The target was NifB, a protein that helps build the iron-molybdenum cofactor of nitrogenase; the sequence used may represent just one domain.

Target sequence: MSFKVAIASSDGENVNQHFGKADHFLIFEIDDGNYKFLESRSIVPSCGGEETIDHTREQTMKLISDVKAVLVSNIGPQPIETLIANNIVPYMTSMNIDDALKELISLKKFKD

Starting minibinder, 94 residues: QKERRRRFYRRRMINAAISIKIIMEKTGMDELFAELNDLLEAFEGDDEEELERKLDEIENELDNSKKFSPKQKDYFETLFELLRQAIRKYIKEQ

Structure prediction before any mutation:
């Protein structure tokens, strides 16, 4: 059984971006305890303003609606509750991607 | 190399605790979290029993609380699993 995870990374090696500041997510597929990179998904830029911030969060939720977890370096309580409500587990870490994915795969929620 | 891995796992313990803090901050459980954080910062692998007892206390408080939804409680379970994994790995690097 396979599932997807989204990672906020600017360097492709480390989980290093805040959920609210990330302009793209790296998508990985997890299958039988292994992982592989699928694609990068980008937030479409929009005009500035407060509505832009709310629109960006809505875009982010749509962009990663198919993942079971999102790996970020920082996240606030409101985005956490939104993600949980949409059955996406927020995972806050600053590890490199390999270590972070291996730790995620070891959790009961993600074991098969 | 050993010291680098100990520092790595100590950081993971602290990061998992911060995730728990973010959720608990809105609930008035700040004192329980502060006690946990103090134990984690002082933990050198020599008194695992006290740390585990405090973790069990906090988890029981969260599980029995009516302030949290089932989805929030499930998330806490995952966060505590992460924290316990980090503690075990830190002890292993003693």
């Amino acid at each position: 059984m396979s599932f997807k995870v989204a990672i906020a990374s600017s360097d492709g090696e480390n989980v290093n971006q805040h959920f609210g500041k990330a302009d793209h997510f790296l998508i990985f597929e997890i299958d039988d305890g292994n992982y592989k990179f699928l694609e990068s998904r980008s937030i479409v830029p929009s005009c500035g303003g407060e509505e832009t911030i709310d629109h960006t969060r809505e875009q982010t939720m749509k962009l990663i609606s198919d993942v079971k977890a999102v790996l970020v370096s920082n996240i606030g309580p409101q985005p956490i509750e939104t993600l949980i409500a949409n059955n996406i587990v927020p995972y806050m870490t600053s590890m490199n991607i390999d270590d972070a994915l291996k730790e995620l795969i070891s959790l009961k929620k993600f074991k098969d | 190399q050993k010291e680098r891995r100990r520092r790595f796992y100590r950081r993971r313990m602290i990061n998992a605790a911060i995730s728990i803090k973010i959720i608990m901050e809105k609930t008035g459980m700040d004192e329980l979290f502060a006690e946990l954080n103090d134990l984690l910062e002082a933990f050198e692998g020599d008194d695992e029993e006290e740390l585990e007892r405090k973790l069990d206390e906090i988890e029981n408080e969260l599980d029995n609380s009516k302030k949290f939804s089932p989805k929030q409680k499930d998330y806490f379970e995952t966060l505590f699993e992460l924290l316990r994994q980090a503690i075990r790995k830190y002890i292993k690097e003693q």

The site spanned a target helix bearing P77, I80, E81 and I84, a strand from V89 to T93, and a stretch from E103 to K109. The binder faced it with its first and fourth helices. Nothing was tested at the bench: all structures and binding effects came from computation. Each mutant was built on, and compared with, the best design so far, the incumbent.

## Mutant 1

The swaps were R to Y at position 12, K to Y at 71 and L to M at 82. On the target, R12 had touched M95 and formed a salt bridge with E103, K71 had met I84, A85 and N87, and L82 had rested against Y91, E103 and L107. Carrying these swaps, the binder was severely impaired in predicted binding. No reliable placement emerged, and no single swap could be blamed.

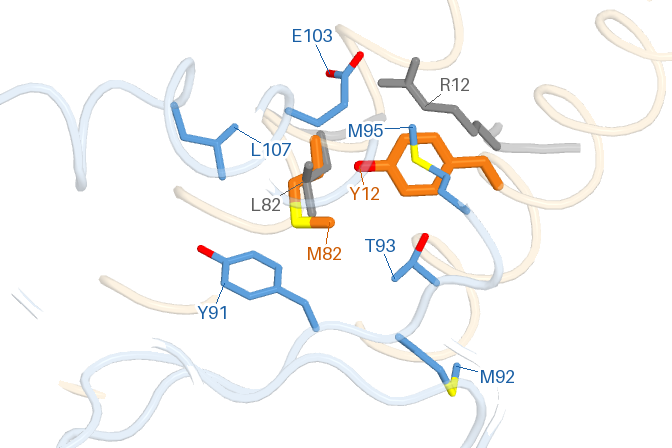
Positions 12 (R to Y) and 82 (L to M) near target Y91, M95, E103 and L107, with old side chains gray, new ones orange and target residues blue. Each close-up shows one of several predicted models, with close polar atoms joined by dashes; the text counts only contacts that most of the models share.

## Mutant 2

F to M at position 8 replaced a ring lying against target M95. After this swap, predicted affinity was about the same, and the incumbent stayed. The methionine only grazed target D99, suggesting that the ring's contact contributed little.

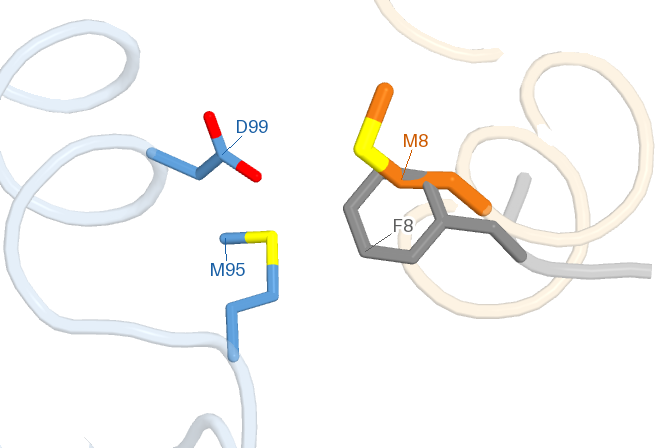
F to M at position 8, with target M95 and D99.

## Mutant 3

L to I at position 39, which had no stable target contact, accompanied K to P at 71, whose lysine touched target I84 and hydrogen-bonded to N87 and the A85 backbone. Modelled binding showed a gain, making this the incumbent. Proline kept only the I84 contact, while binder I22 gained target I80 and binder Q72 gained I84. The lysine's hydrogen bonds appeared dispensable, though neither swap was isolated.

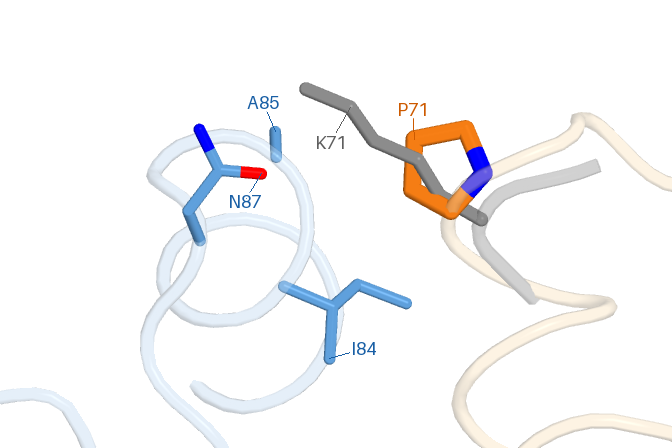
K to P at position 71, with target I84, A85 and N87.

## Mutant 4

This mutant combined I to R at position 23 with E to M at 81. The isoleucine had touched target I80; the glutamate had lain against target L107 and K108, hydrogen-bonding to the K108 backbone. Predicted target engagement was sharply reduced, with no dependable pose. Placing charge against a hydrophobic patch or losing the backbone bond could each have been responsible.

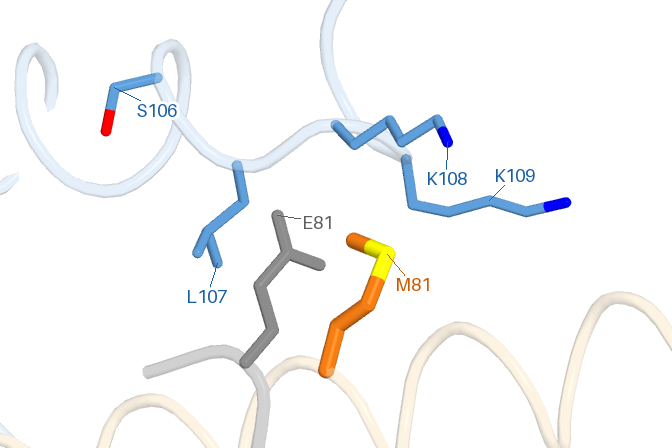
E to M at position 81, with target S106 through K109.

## Mutant 5

The swaps were R to W at position 12, Q to I at 72 and L to I at 82. The old residues had contacted, respectively, target Y91 and E103; E81 and I84; and Y91, E103 and L107. I'd call this combination a predicted loser. Tryptophan reached target T93, and the isoleucines kept the hydrophobic contacts, but all three positions lost their acidic partners, which may explain the decline.

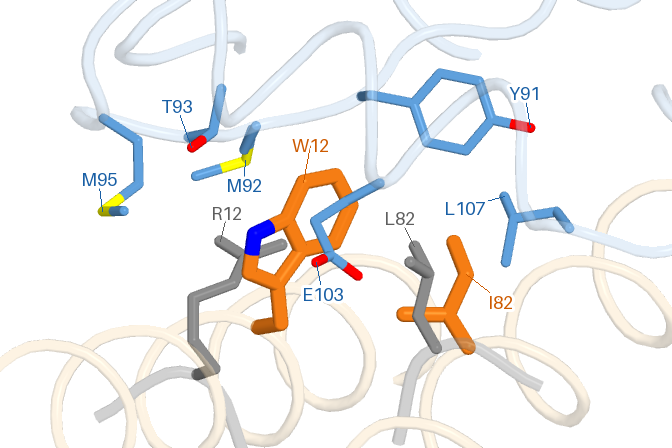
Positions 12 (R to W) and 82 (L to I), with target Y91, T93, E103 and L107.

## Mutant 6

S to I at position 19 enlarged a residue that just brushed target M92. Carrying it, the binder was impaired in predicted binding. The isoleucine and binder N15 both settled against M92, while binder Q72 lost target I84. These contacts did not clearly explain the loss.

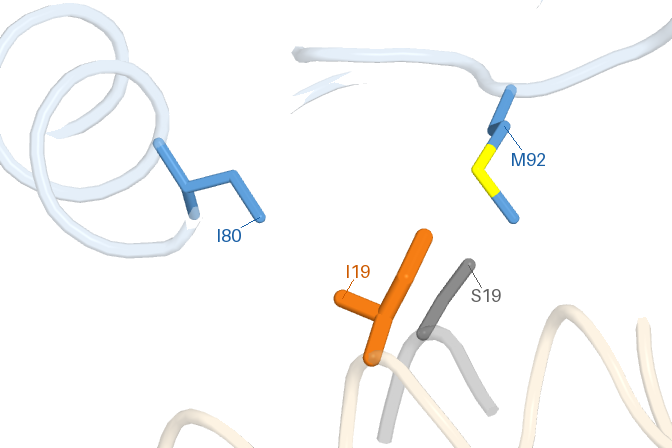
S to I at position 19, with target I80 and M92.

## Mutant 7

Q to W at position 72 replaced a residue that touched target I84 and hydrogen-bonded to target E81. Afterward, computed affinity was lower. Tryptophan covered target I80, E81 and I84, but the hydrogen bond disappeared and binder F8 left target M95. The bulky ring may have disturbed the binder's seating.

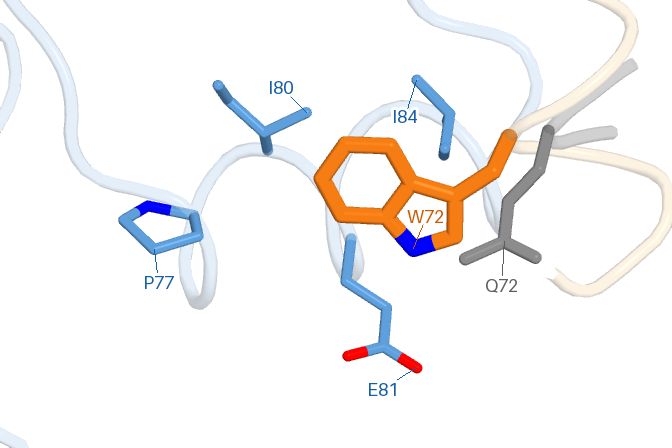
Q to W at position 72, with target P77, I80, E81 and I84.

## Mutant 8

E to R at position 81 reversed the charge of the residue contacting target L107 and K108. The predicted result was a large loss relative to the incumbent. The binder adopted a different pose, with the arginine skimming target P77 and E81. Glutamate probably anchored the original arrangement, accepting a backbone hydrogen bond in a lysine-rich neighborhood.

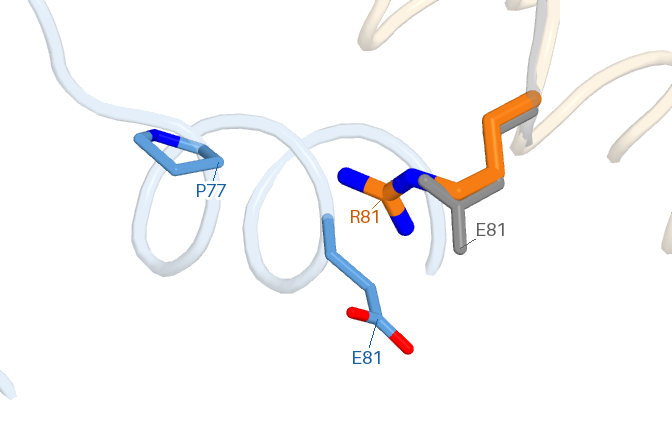
E to R at position 81, with target P77 and E81 and the old binder laid onto the new pose.

## Mutant 9

The swaps were R to E at position 12, N to L at 15 and K to Q at 26. The arginine had bonded to target Y91 and E103; the other two had only grazed target M92 and E81, respectively. Predicted engagement was comparable to that of the incumbent, which stayed. Glutamate hydrogen-bonded to target T93 and S94, leucine met M92 and T93, and glutamine made no lasting contact. Gains and losses may have cancelled.

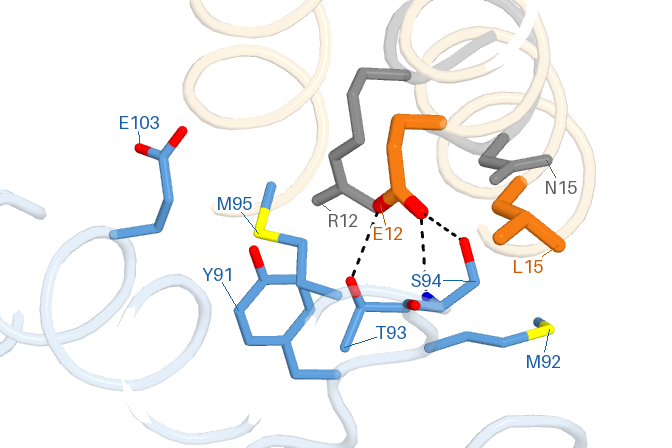
Positions 12 (R to E) and 15 (N to L), with target Y91 through M95 and E103.

## Mutant 10

P to F at position 71 changed a residue resting on target I84. I'd call it a heavy loser in predicted binding. No credible pose emerged, as with the earlier mutant bearing tyrosine here, suggesting that this spot accommodated aromatic rings poorly.

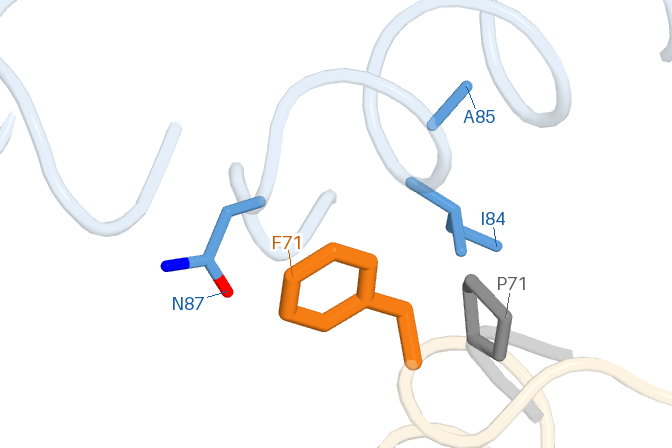
P to F at position 71, with target I84, A85 and N87.

## Mutant 11

The swaps were S to L at position 19, T to V at 78 and Q to N at 85. Serine had brushed target M92, threonine had brushed V89, L107 and K109, and glutamine had hydrogen-bonded to S106. Carrying all three, the binder was improved in predicted binding and became the incumbent. Leucine settled against target M92 and valine against K109, while asparagine gave up the hydrogen bond. Closer nonpolar packing may have helped, although isoleucine at 19 had shown that filling space was not sufficient.

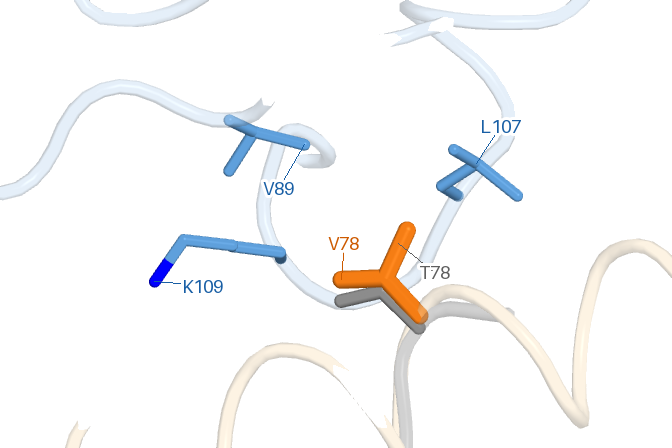
T to V at position 78, with target V89, L107 and K109.

## Mutant 12

N to H at position 15 came with Y to E at 75. Asparagine had touched target M92; tyrosine had covered target I80, I84, V89 and P90 and hydrogen-bonded to the P90 backbone. After these swaps, predicted affinity was far lower, and the binder could not be placed reliably. Charge on that hydrophobic patch was a plausible cause, though histidine may have contributed.

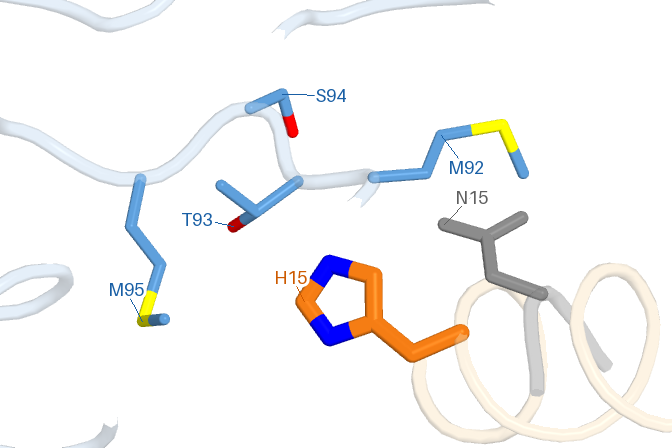
N to H at position 15, with target M92 through M95 and the mutant laid onto the earlier design's pose.

## Mutant 13

The swaps were R to E at position 12, L to V at 19 and I to T at 22. The old residues had contacted, respectively, target M95 and E103; M92; and P77 and I80. Modelled binding showed rough parity, so the incumbent stayed. Glutamate bonded to target T93 and the S94 backbone, and the smaller residues kept their predecessors' partners, with valine adding I80. Binder Y75 lost target P90, perhaps offsetting any benefit.

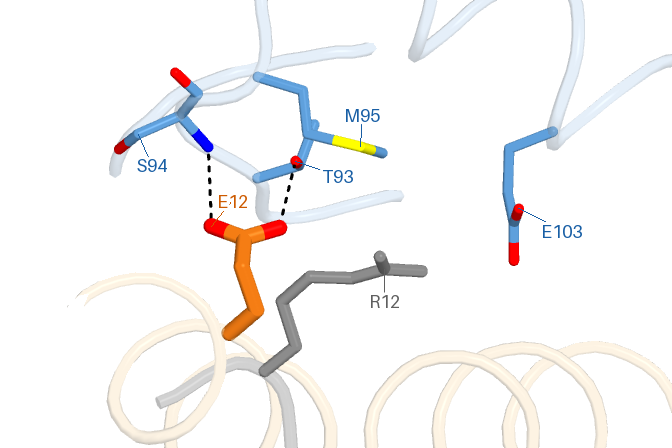
R to E at position 12, with target T93, S94, M95 and E103.

## Mutant 14

R to E at position 12 was made alone, replacing the arginine that touched target M95 and paired with E103. Predicted engagement improved, giving a new incumbent. Glutamate hydrogen-bonded to target T93 and to both the side chain and backbone of S94, while binder N85 and K89 took up target E103. The carboxylate apparently suited those hydrogen-bond donors, and the companion swaps in mutants 9 and 13 had probably masked its benefit.

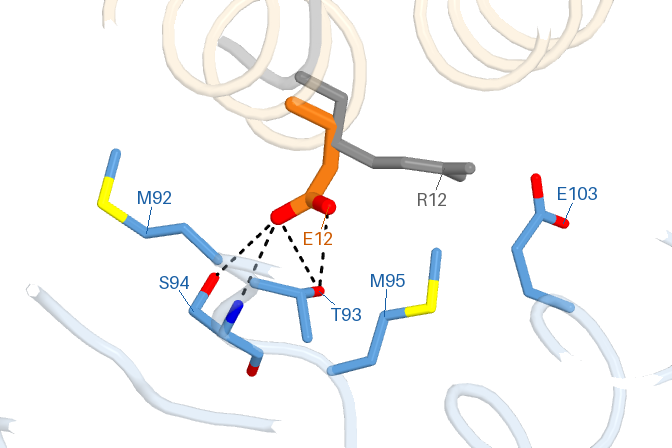
R to E at position 12, with target M92 through M95 and E103.

## Mutant 15

The swaps were E to K at position 12, Q to M at 72 and L to V at 82. Glutamate had bonded to target T93 and S94, glutamine had met E81 and I84, and leucine had touched Y91, E103 and L107. I'd call the trio a heavy predicted loser. Lysine paired with target E103, which binder N85 and K89 lost; methionine made no hydrogen bond, and valine fell short of E103. Dismantling the polar network probably contributed.

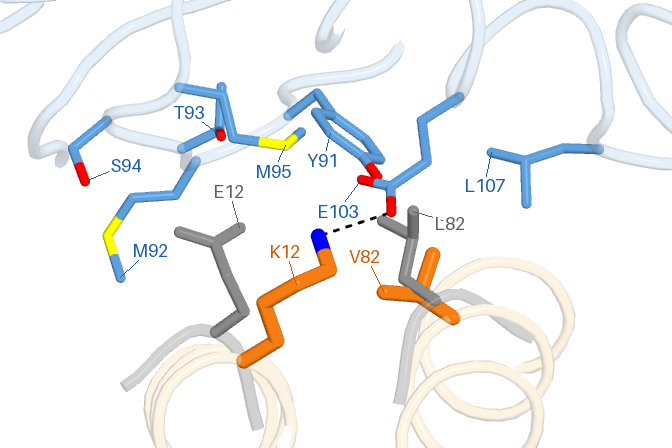
Positions 12 (E to K) and 82 (L to V), with target Y91 through M95, E103 and L107.

## Mutant 16

The swaps were Q to S at position 1, I to R at 22 and Y to V at 75. Glutamine had no stable target contact, isoleucine had touched target P77 and I80, and tyrosine had spanned I80, I84, V89 and P90. Carrying these, the binder was improved in predicted binding and became the incumbent. Arginine kept both contacts and added hydrogen bonds to target N74 and the I75 backbone. Valine retained I84 and P90, while binder L19 and I23 reached target I80. The new bonds or the repacking could have explained the gain.

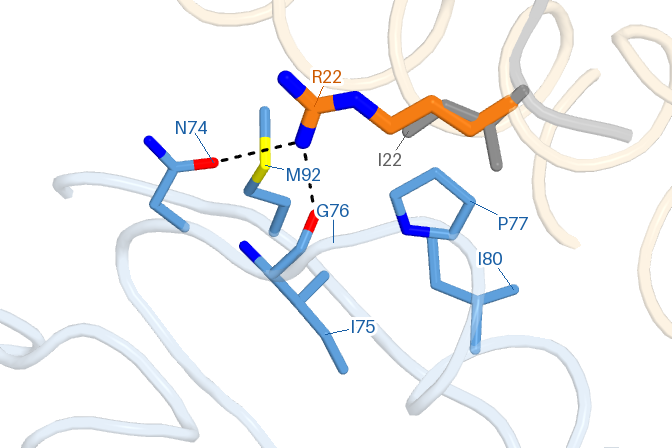
I to R at position 22, with target N74 through P77, I80 and M92.

## Mutant 17

The swaps were F to K at position 8, E to V at 25 and E to L at 81. The old residues had, respectively, touched target M95, grazed P77, and held L107 and K108. Afterward, computed affinity was far lower, with no trustworthy pose. Position 81 was the likeliest cause, since every mutant that replaced its glutamate had fared badly.

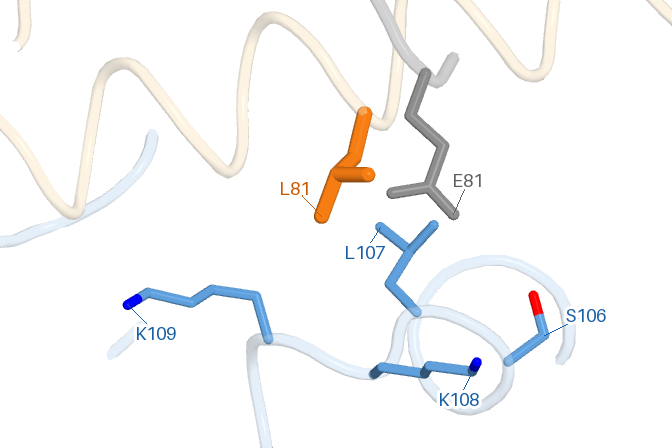
E to L at position 81, with target S106 through K109.

## What the target wanted

Mutant 16 was the best design overall, with a confidently modelled interface and far better predicted binding than the start.

Final sequence: SKERRRRFYRREMINAAILIKRIMEKTGMDELFAELNDILEAFEGDDEEELERKLDEIENELDNSKKFSPPQKDVFEVLFELLRNAIRKYIKEQ

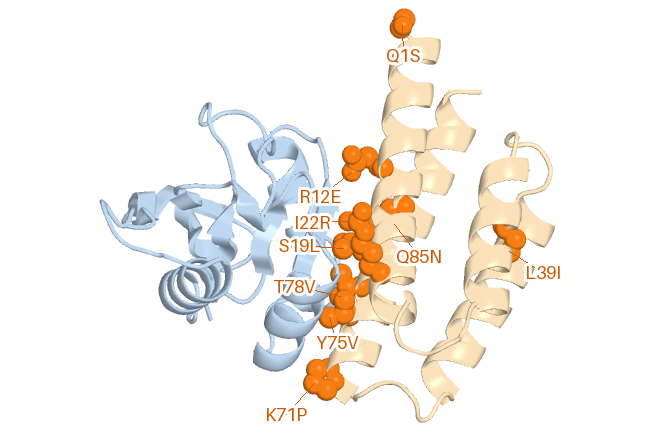
The final complex, with the target pale blue, the binder pale orange and side chains that differ from the start as orange spheres.

The predictions most clearly favored two binder glutamates: one at position 81, against the target's K108 backbone, and one at 12, bonding to target T93 and S94 while binder N85 and K89 engaged E103. Between them, the favored design placed aliphatic residues at 19, 23, 75, 78 and 82 over the target's I80, I84, V89 to M92 and L107. It also carried proline at 71 and an arginine at 22 that could both pack and hydrogen-bond, though these gains came in combinations.

The predictions argued against replacing the glutamate at 81, aromatic rings at 71 or 72, and isoleucine at 19. With less certainty, they disfavored charge at 23 or 75 and replacing the leucine at 82. On this target, extra contact alone did not ensure better predicted binding; side chains apparently had to match both the shape and the polarity of their patch.